Recognizing the LinC-like protein from Sphingomonadales poses a mixed chemical problem. The site considered here offers a strand whose backbone amides and carbonyls can take hydrogen bonds, flanked by helices and loops bearing aliphatic, aromatic and charged side chains. A binder has to suit both the geometry of that backbone and the chemistry around it. All structures and binding outcomes described here were predicted by computation, and none was measured in an experiment.

The target sequence was: MRLDITDAASWAGAVEAAVGAFGKLTTLYNTAGIIHGAMIQDETLEGWSKMIAVNQTALFLGLKMVAPEIAKSGNGAILNISSLVSVICEPGLISYAATKSAVRAMTKVAALEYVGQGVRVNTIVPGGMKTPMQANVTPEQVEWYKAQIPMGDLGEPNDIAYGALYLLSDEAKYVTGTELFIDGGWSSAA

The starting design was a minibinder of 63 residues: SFPVKKIDESDDYIVYKIETEYEDVVVVAVFPKNNPGTVFLDLGNSEEEVLEDIKLFFSQGVI

This is the structural model for those sequences.
């Protein structure tokens, strides 16, 4: 049996499975996302809809179905991952940029709605990262990205993970509704 | 109830996986052994990515 991340009842089952065996739910770390490129005139409704379903609808349902359970703990944290593309846009990324912009807004709304229940909700905004998917970009594109980044290199997955550690920890107890840019200075130089 | 599959276990934690209808998305539940009754949910793109995050979090004492 598979979880339908676009179905509320399916999410309810996943929450039950996570809590029913072992205890209270305190944390949601939401790093999932897909990306594809298409100029506006080449983007299909199918490609658009898939991007929305994974990056946006599933995140909304996670907030809707998981956050109430986290709130029962009285001390919870939710972390979502946006993208620098939501701030520094590029041609060919209309659906991706739209979904990652929505993540930022949904984070702030959820933070305000859950603050009275001891749940913090934050977003990380990653810049260019060294990923297994680097084989999907040309060496020329990699060098262009490095040239945009004041620190002079792409970030590594652990650069995001350390930000997540902080934002999900009790050391961030006064931090909610925020966006942490992890981009090597890119957005400041743009 | 969804079938959960244990995919990792150490002295410090147990990790269960729930498959999704989207092959590039997984849901992982982490059960810290040093905080019985606490569940950490991680929604990621691959089992490998999620397990790397979990190892880092435990090495830094977050969980």
């Amino acid at each position: 049996m598979r979880l339908d991340i676009t179905d509320a009842a399916s999410w309810a089952g996943a929450v039950e499975a996570a809590v029913g065996a072992f205890g209270k739910l305190t944390t949601l770390y939401n790093t999932a996302g897909i990306i594809h490129g298409a100029m506006i005139q080449d983007e299909t409704l199918e490609g658009w809809s898939k991007m929305i379903a994974v990056n946006q609808t599933a995140l909304f349902l996670g907030l809707k179905m998981v956050a109430p359970e986290i709130a029962k703990s009285g001390n919870g944290a939710i972390l979502n991952i946006s993208s620098l593309v939501s701030v520094i846009c590029e041609p060919g990324l209309i659906s991706y940029a739209a979904t990652k912009s929505a993540v930022r807004a949904m984070t702030k709304v959820a933070a305000l709605e859950y603050v009275g229940q001891g749940v913090r909700v934050n977003t990380i905004v990653p810049g260019g990262m060294k990923t297994p998917m680097q084989a999907n970009v040309t060496p020329e594109q990699v060098e262009w990205y490095k040239a945009q980044i004041p620190m002079g290199d792409l970030g590594e997955p652990n650069d995001i993970a350390y930000g997540a550690l902080y934002l999900l920890s009790d050391e961030a107890k006064y931090v909610t509704g925020t966006e942490l840019f992890i981009d090597g200075g890119w957005s400041s130089a743009a | 109830s969804f079938p959960v599959k244990k995919i990792d276990e150490s002295d410090d934690y147990i990790v269960y996986k729930i498959e999704t209808e989207y092959e590039d998305v997984v849901v992982v539940a982490v059960f810290p052994k040093n905080n019985p009754g606490t569940v950490f949910l991680d929604l990621g793109n691959s089992e490998e990515e999620v397990l790397e995050d979990i190892k880092l979090f435990f090495s830094q004492g977050v969980i």

In the starting complex, binder residues Gly37 to Leu43 ran alongside target residues Lys24 to Ala32, joined by backbone hydrogen bonds. The binder's Phe2 and its loop from Glu19 to Tyr22 met the target's amino terminus, while the binder's helix lay against target Tyr29, Ala161, Tyr162 and Leu165. Each variant was made from, and compared with, the best design up to that point, called the parent.

Changing binder valine 39 to lysine sent computed binding down. The valine had rested against target Lys24 and Leu25 and formed backbone hydrogen bonds with Lys24 and Thr26. The variant could not be placed reliably on the target, so its contacts were unknown, though a long, charged side chain may have suited the surroundings of Leu25 poorly.

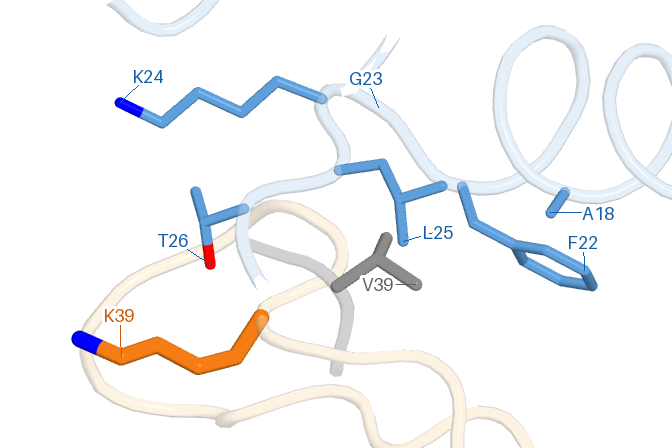
Binder valine 39 to lysine is shown near target Phe22, Lys24, Leu25 and Thr26, with the old side chain gray, the new one orange and target residues blue. In every panel, a dashed line is a polar contact in that particular model; the text counts only contacts that most of the models share.

With tyrosine 16 changed to valine and threonine 38 to glutamate, computed binding stayed about level. Binder Val16 lost the tyrosine's contact with target Phe22, while Glu38 kept target Thr26 and also reached Lys24. Either both effects were small or they offset each other, and the parent was retained.

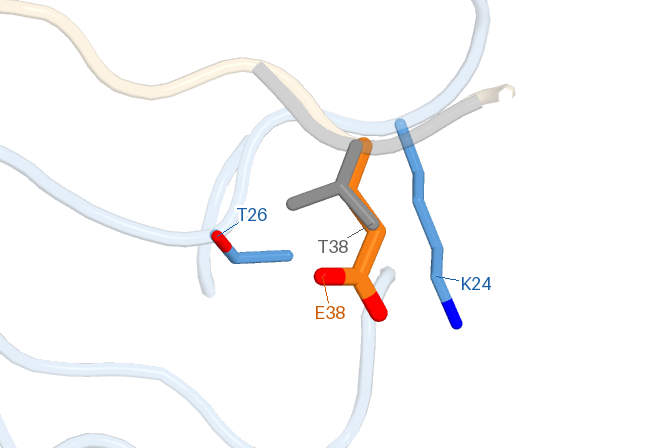
Binder threonine 38 to glutamate is shown with target Lys24 and Thr26.

When aspartate 42 was changed to isoleucine, computed binding went up sharply. Both side chains lay against target Tyr29, so the likely difference was chemical: a carboxylate is costly to strip of water, whereas a branched hydrocarbon sits readily against an aromatic ring. Elsewhere, binder Ile63 met target Leu165, binder Phe40 left target Tyr29 and Leu168, and a hydrogen bond from the backbone of binder Leu43 to target Thr31 was lost. This variant became the parent.

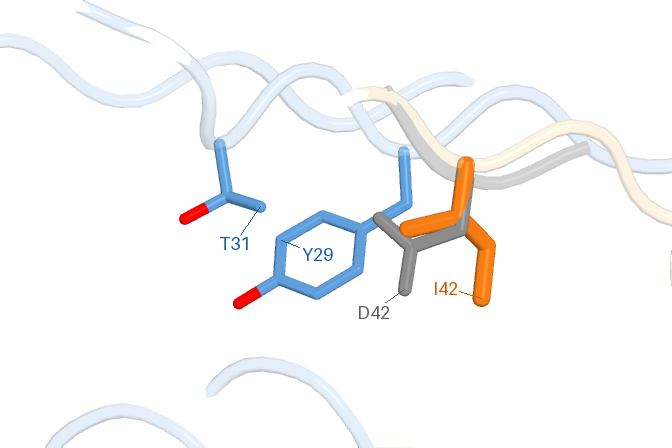
Binder aspartate 42 to isoleucine is shown with target Tyr29 and Thr31.

Isoleucine 42 to tyrosine, together with leucine 43 to histidine, brought computed binding down. Binder Tyr42 touched target Thr31 as well as Tyr29, and binder His43 kept the backbone hydrogen bonds and the contact with target Trp11 while adding Ala32. A polar imidazole may have been unwelcome among those nonpolar neighbours, but its effect could not be separated from that of the tyrosine.

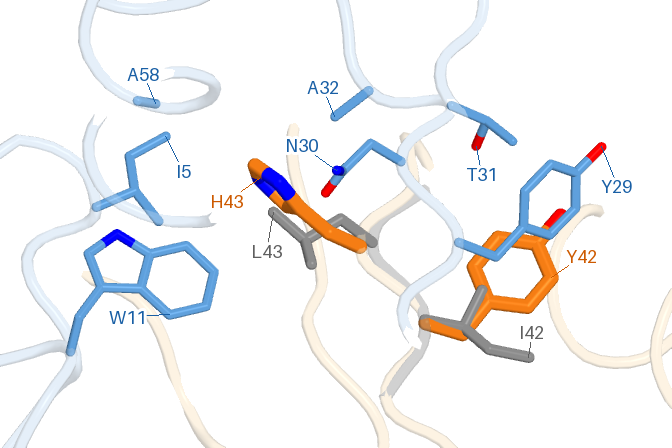
Binder leucine 43 to histidine and isoleucine 42 to tyrosine are shown with target Trp11, Tyr29, Thr31 and Ala32.

A variant combined phenylalanine 2 to valine with leucine 41 to valine, and computed binding went down. The ring of binder Phe2 had spread across target Met1, Arg2, Leu3, Ser10, Gly13 and Ala14, whereas Val2 only grazed Ala17. Binder Val41 kept its backbone pairing and its contact with target Leu25, exchanging Val66 for Leu28. Uncovering the amino-terminal patch was a plausible cost, although either change could have contributed.

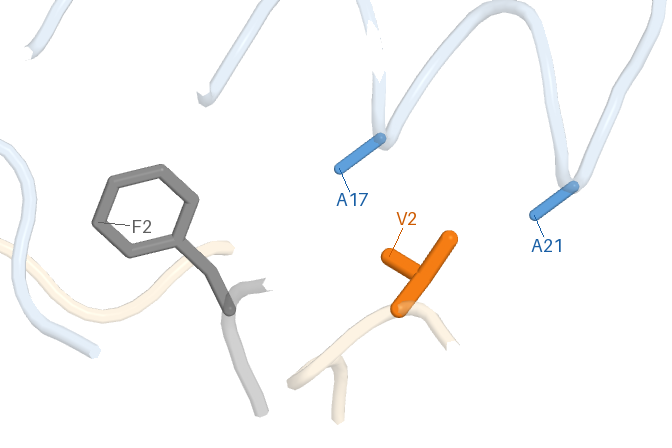
Binder phenylalanine 2 to valine is shown near target Ala17 and Ala21, with the old binder laid onto the new pose.

Leucine 43 to phenylalanine left computed binding much as it was. The ring preserved the backbone hydrogen bonds and the contact with target Trp11, and also reached Ile5, Ala32 and Ala58. This pocket apparently had room for a larger nonpolar group without rewarding it, and the leucine stayed.

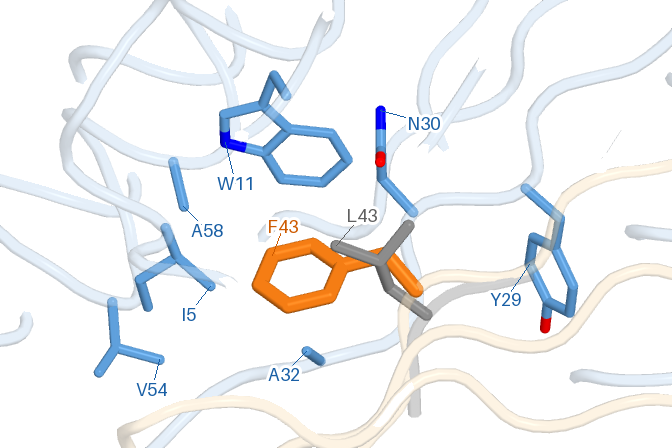
Binder leucine 43 to phenylalanine is shown among target Ile5, Trp11, Ala32 and Ala58.

Changing phenylalanine 2 to proline and isoleucine 18 to leucine made little difference to computed binding. Binder Pro2 still covered target Leu3, Gly13 and Ala14, while binder residue 18 shifted from target Leu3 to Ala14. Keeping part of the patch covered may explain why this pair was tolerated, but it was not carried forward.

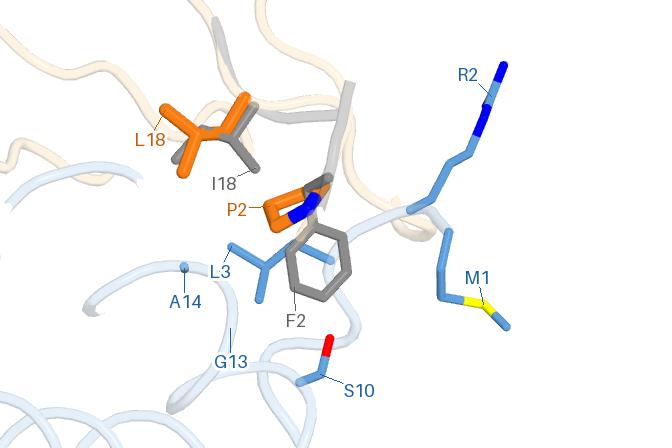
Binder phenylalanine 2 to proline and isoleucine 18 to leucine are shown with target Leu3, Gly13 and Ala14.

With valine 4 changed to methionine and isoleucine 63 to phenylalanine, computed binding went up. Binder Val4 had made no consistent contact, but the longer methionine reached target Ala17 and Phe22. At the other end of the chain, binder Phe63 extended the contact with target Leu165 to Leu168 and Ser169. Both changes plausibly buried more nonpolar surface, and they entered the parent together.

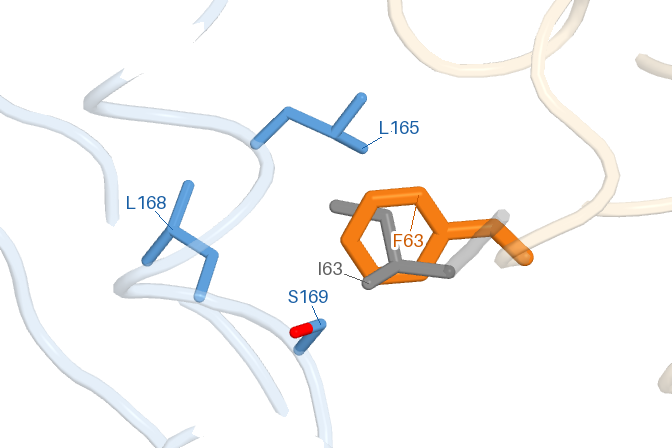
Binder isoleucine 63 to phenylalanine is shown with target Leu165, Leu168 and Ser169.

Threonine 20 to leucine took computed binding down. Binder residue 20 still touched target Leu3, but its backbone hydrogen bond to target Arg2 disappeared. Since leucine offers the same backbone groups, the bulkier side chain may have disturbed the local geometry that the bond required.

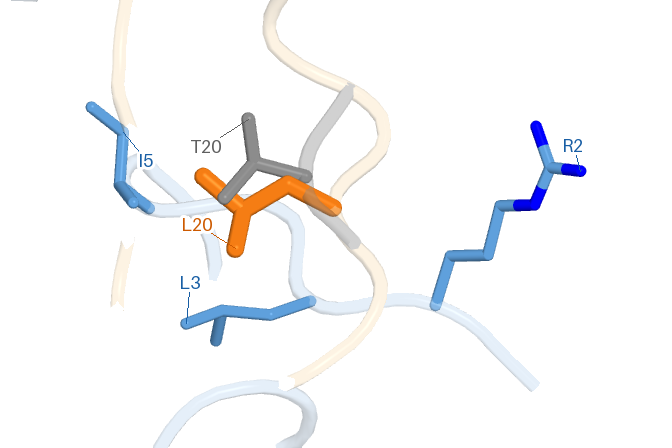
Binder threonine 20 to leucine is shown with target Arg2, Leu3 and Ile5.

After glutamate 21 was changed to aspartate and valine 62 to lysine, computed binding held roughly steady. Binder Asp21 kept its backbone bond to target Leu3, but lost packing against Leu3 and Asp4 and brought its negative charge near that of Asp4. Binder Lys62 formed a salt bridge with target Glu171. Repulsion and attraction may have cancelled, and neither change was kept.

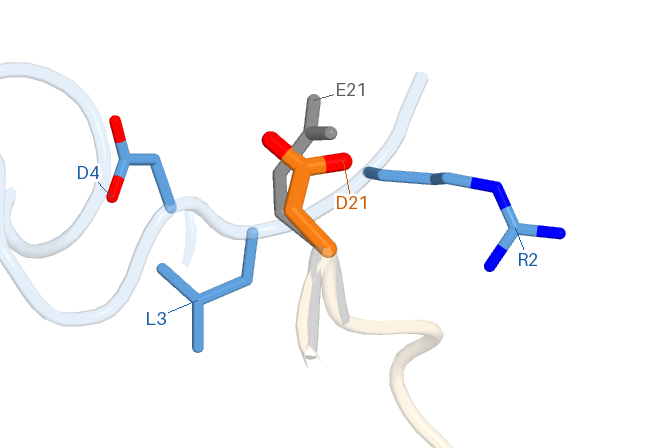
Binder glutamate 21 to aspartate is shown with target Arg2, Leu3 and Asp4.

A variant paired valine 27 to leucine with phenylalanine 40 to lysine, and computed binding went up. Both positions kept their partners, target Leu3 and Thr27 respectively, so the direct contacts did not explain the gain. Among several shifts elsewhere, binder Thr20 reached target Ile5 and binder Val25 reached target Val54. Leucine may have adjusted the nearby packing, or lysine may have better suited a position beside a polar threonine. This variant became the parent.

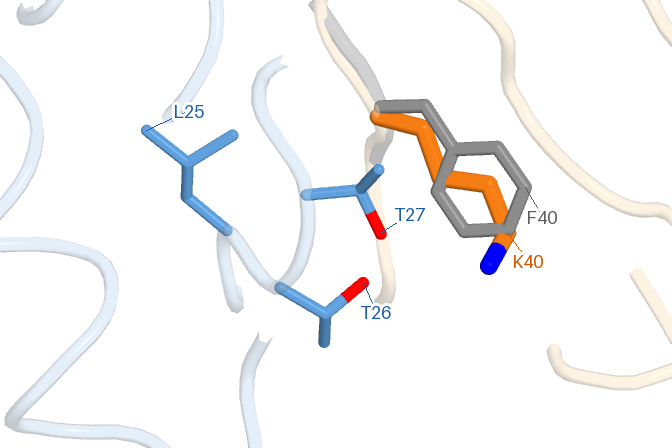
Binder phenylalanine 40 to lysine is shown with target Leu25, Thr26 and Thr27.

Phenylalanine 31 to lysine, with leucine 43 to methionine, left computed binding essentially unchanged. Binder Lys31 only brushed target Phe22, although binder Ala29 now met that ring, perhaps in compensation. Binder Met43 kept the backbone pairing and target Trp11, trading side-chain contact with Ala32 for Ala58. The parent remained in place.

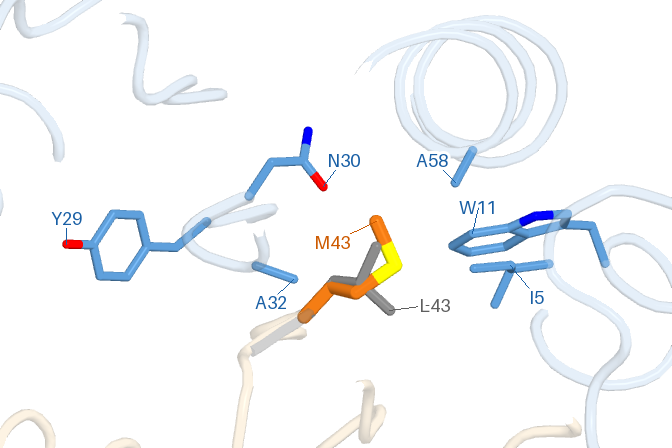
Binder leucine 43 to methionine is shown among target Ile5, Trp11, Ala32 and Ala58.

When glycine 37 was changed to tryptophan and valine 39 to leucine, computed binding went down. Binder Trp37 scarcely reached target Lys24 and lost the glycine's backbone hydrogen bond to it, while binder Leu39 added contacts with target Ala18, Val19 and Phe22. Glycine permits backbone angles that other residues resist, so the loop may have depended on it, though crowding by the leucine could not be excluded.

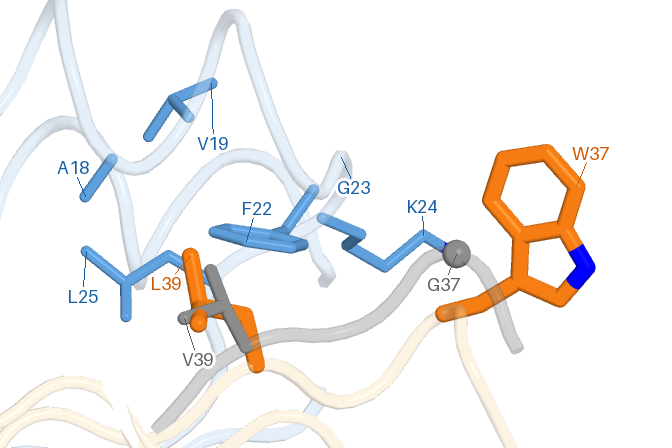
Binder valine 39 to leucine and glycine 37 to tryptophan are shown with target Ala18, Val19, Phe22 and Lys24.

Changing valine 39 to alanine and lysine 40 to arginine hardly moved computed binding. Binder Ala39 touched target Phe22 in place of Leu25 and preserved the backbone bonds to Lys24 and Thr26. Binder Arg40 lay against target Thr27, as the lysine had. A small side chain seemed sufficient at position 39, but the pair was not adopted.

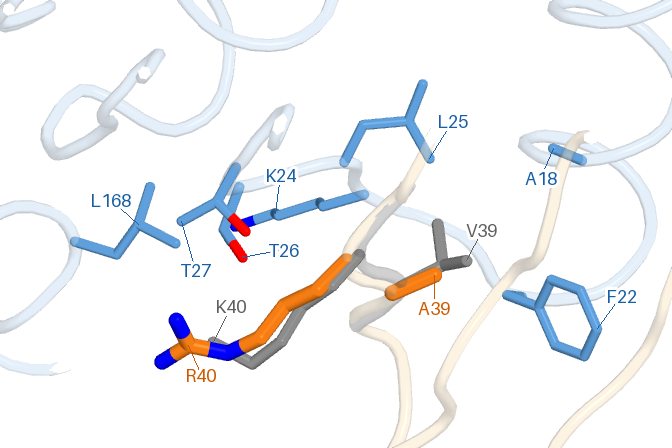
Binder valine 39 to alanine and lysine 40 to arginine are shown with target Phe22, Lys24, Thr26 and Thr27.

With tyrosine 16 changed to leucine and glutamate 19 to lysine, computed binding was about the same. Binder Leu16 lost contact with target Phe22. Binder Lys19 kept the backbone bond to target Leu3 and lay against Arg2 despite their like charges. Neither original side chain appeared essential, although both stayed in the parent.

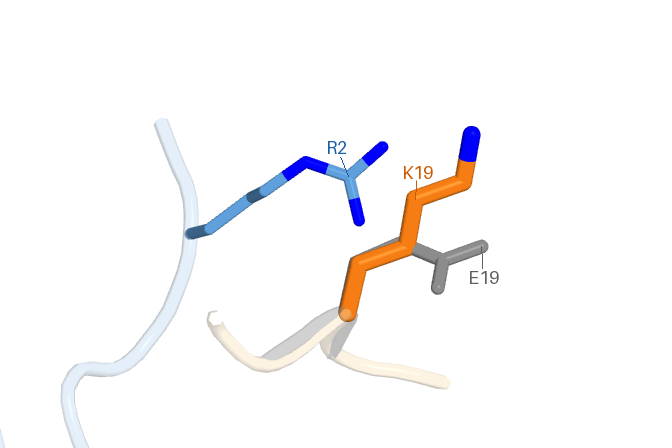
Binder glutamate 19 to lysine is shown with target Arg2.

Isoleucine 42 to leucine, combined with leucine 43 to glutamine, sent computed binding down. Binder Leu42 still met target Tyr29, and binder Gln43 retained target Trp11, Ala32 and the backbone pairing, even adding a backbone hydrogen bond to Thr31. Farther away, binder Val25 lost target Val54 and binder Phe63 lost target Leu165. As with histidine, burying a polar group beside Trp11 may have been costly, but position 42 had again changed at the same time.

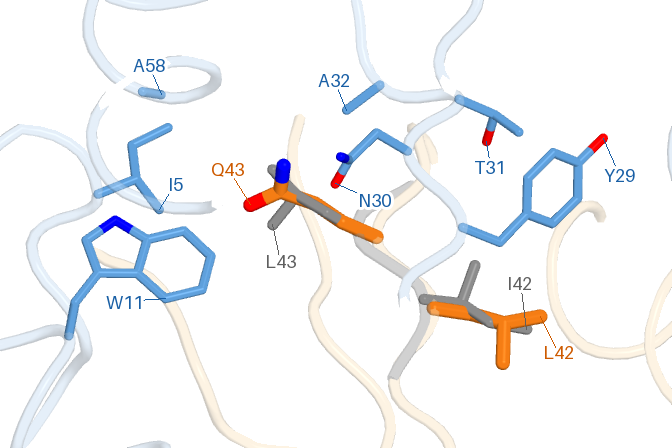
Binder leucine 43 to glutamine and isoleucine 42 to leucine are shown with target Trp11, Tyr29, Thr31 and Ala32.

After valine 25 was changed to isoleucine and leucine 27 to arginine, computed binding went down. Binder Ile25 no longer touched target Val54, and binder Arg27 left target Leu3 to lie against Ala14 and form a hydrogen bond with Ser10. Binder Phe2 lost target Arg2 and Ala14, and the backbone bond between binder Glu19 and target Leu3 broke. The long, charged arginine may have unsettled this largely nonpolar cluster.

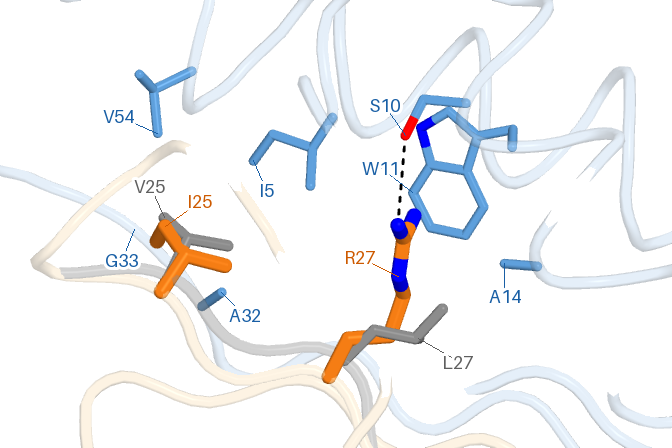
Binder leucine 27 to arginine and valine 25 to isoleucine are shown with target Ile5, Ser10, Ala14 and Val54.

A variant carried leucine 27 to tryptophan and aspartate 53 to phenylalanine, and its computed binding went down. Binder Trp27 reached beyond target Leu3 to Trp11, Ala14 and Ala18. Binder Phe53 pressed against target Tyr29, Ala161 and Ala164, where the aspartate had made only glancing contact. However, binder Val25, Leu43 and Phe57 lost their packing against target Val54, Ala32 and Tyr29, respectively, suggesting that the large rings displaced neighbours that already fitted.

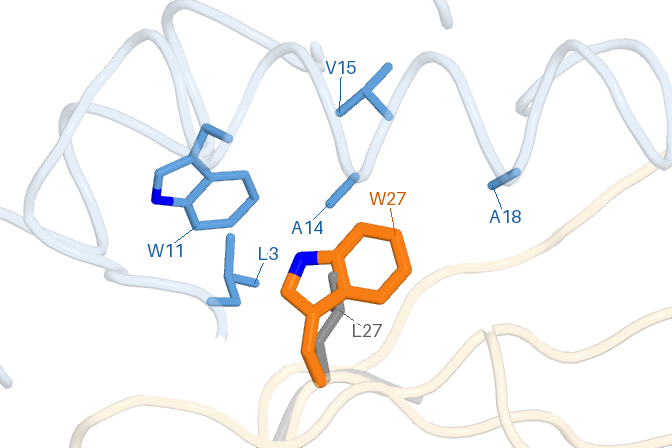
Binder leucine 27 to tryptophan is shown with target Leu3, Trp11, Ala14 and Ala18.

The best design overall combined aspartate 42 to isoleucine, valine 4 to methionine, isoleucine 63 to phenylalanine, valine 27 to leucine and phenylalanine 40 to lysine. Its computed binding was far above that of the start, and its interface was predicted with confidence.

Its sequence was: SFPMKKIDESDDYIVYKIETEYEDVVLVAVFPKNNPGTVKLILGNSEEEVLEDIKLFFSQGVF

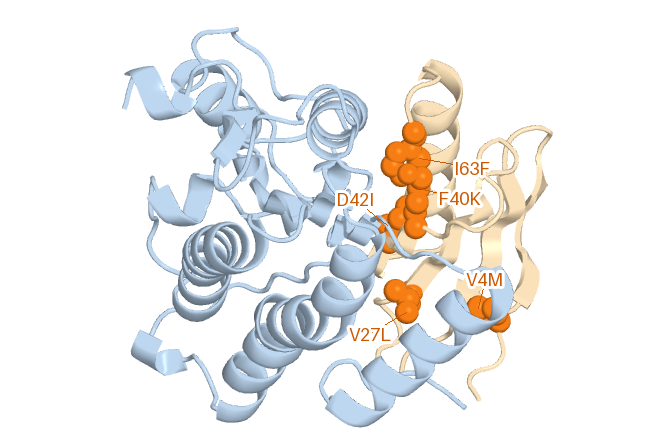
The whole final complex is shown with the target pale blue, the binder pale orange and the side chains that differ from the start as orange spheres.

Against this target, the predictions favored a binder that paired its backbone with target Lys24 to Ala32, through positions 37, 39, 41 and 43, and surrounded that pairing with well-fitted nonpolar side chains. The clearest preference was for isoleucine over aspartate at binder position 42, against target Tyr29. Position 43 accepted leucine, phenylalanine or methionine beside target Trp11. Position 39 suited valine or alanine, and position 40 accommodated lysine or arginine. On the flanks, the favored design covered the target's amino-terminal region with Phe2, Met4 and Leu27, and the surface around target Leu165 with Phe57 and Phe63, although the gains in these areas came only from paired changes.

The predictions disfavored lysine at binder position 39 and leucine in place of Thr20. With less certainty, because each came with a second change, they also argued against polar side chains at 43, arginine or tryptophan at 27, valine at 2 and tryptophan in place of Gly37. Added bulk and added contacts were no guarantee of stronger computed binding, which was best served by side chains that matched their surroundings and left the backbone pairing intact.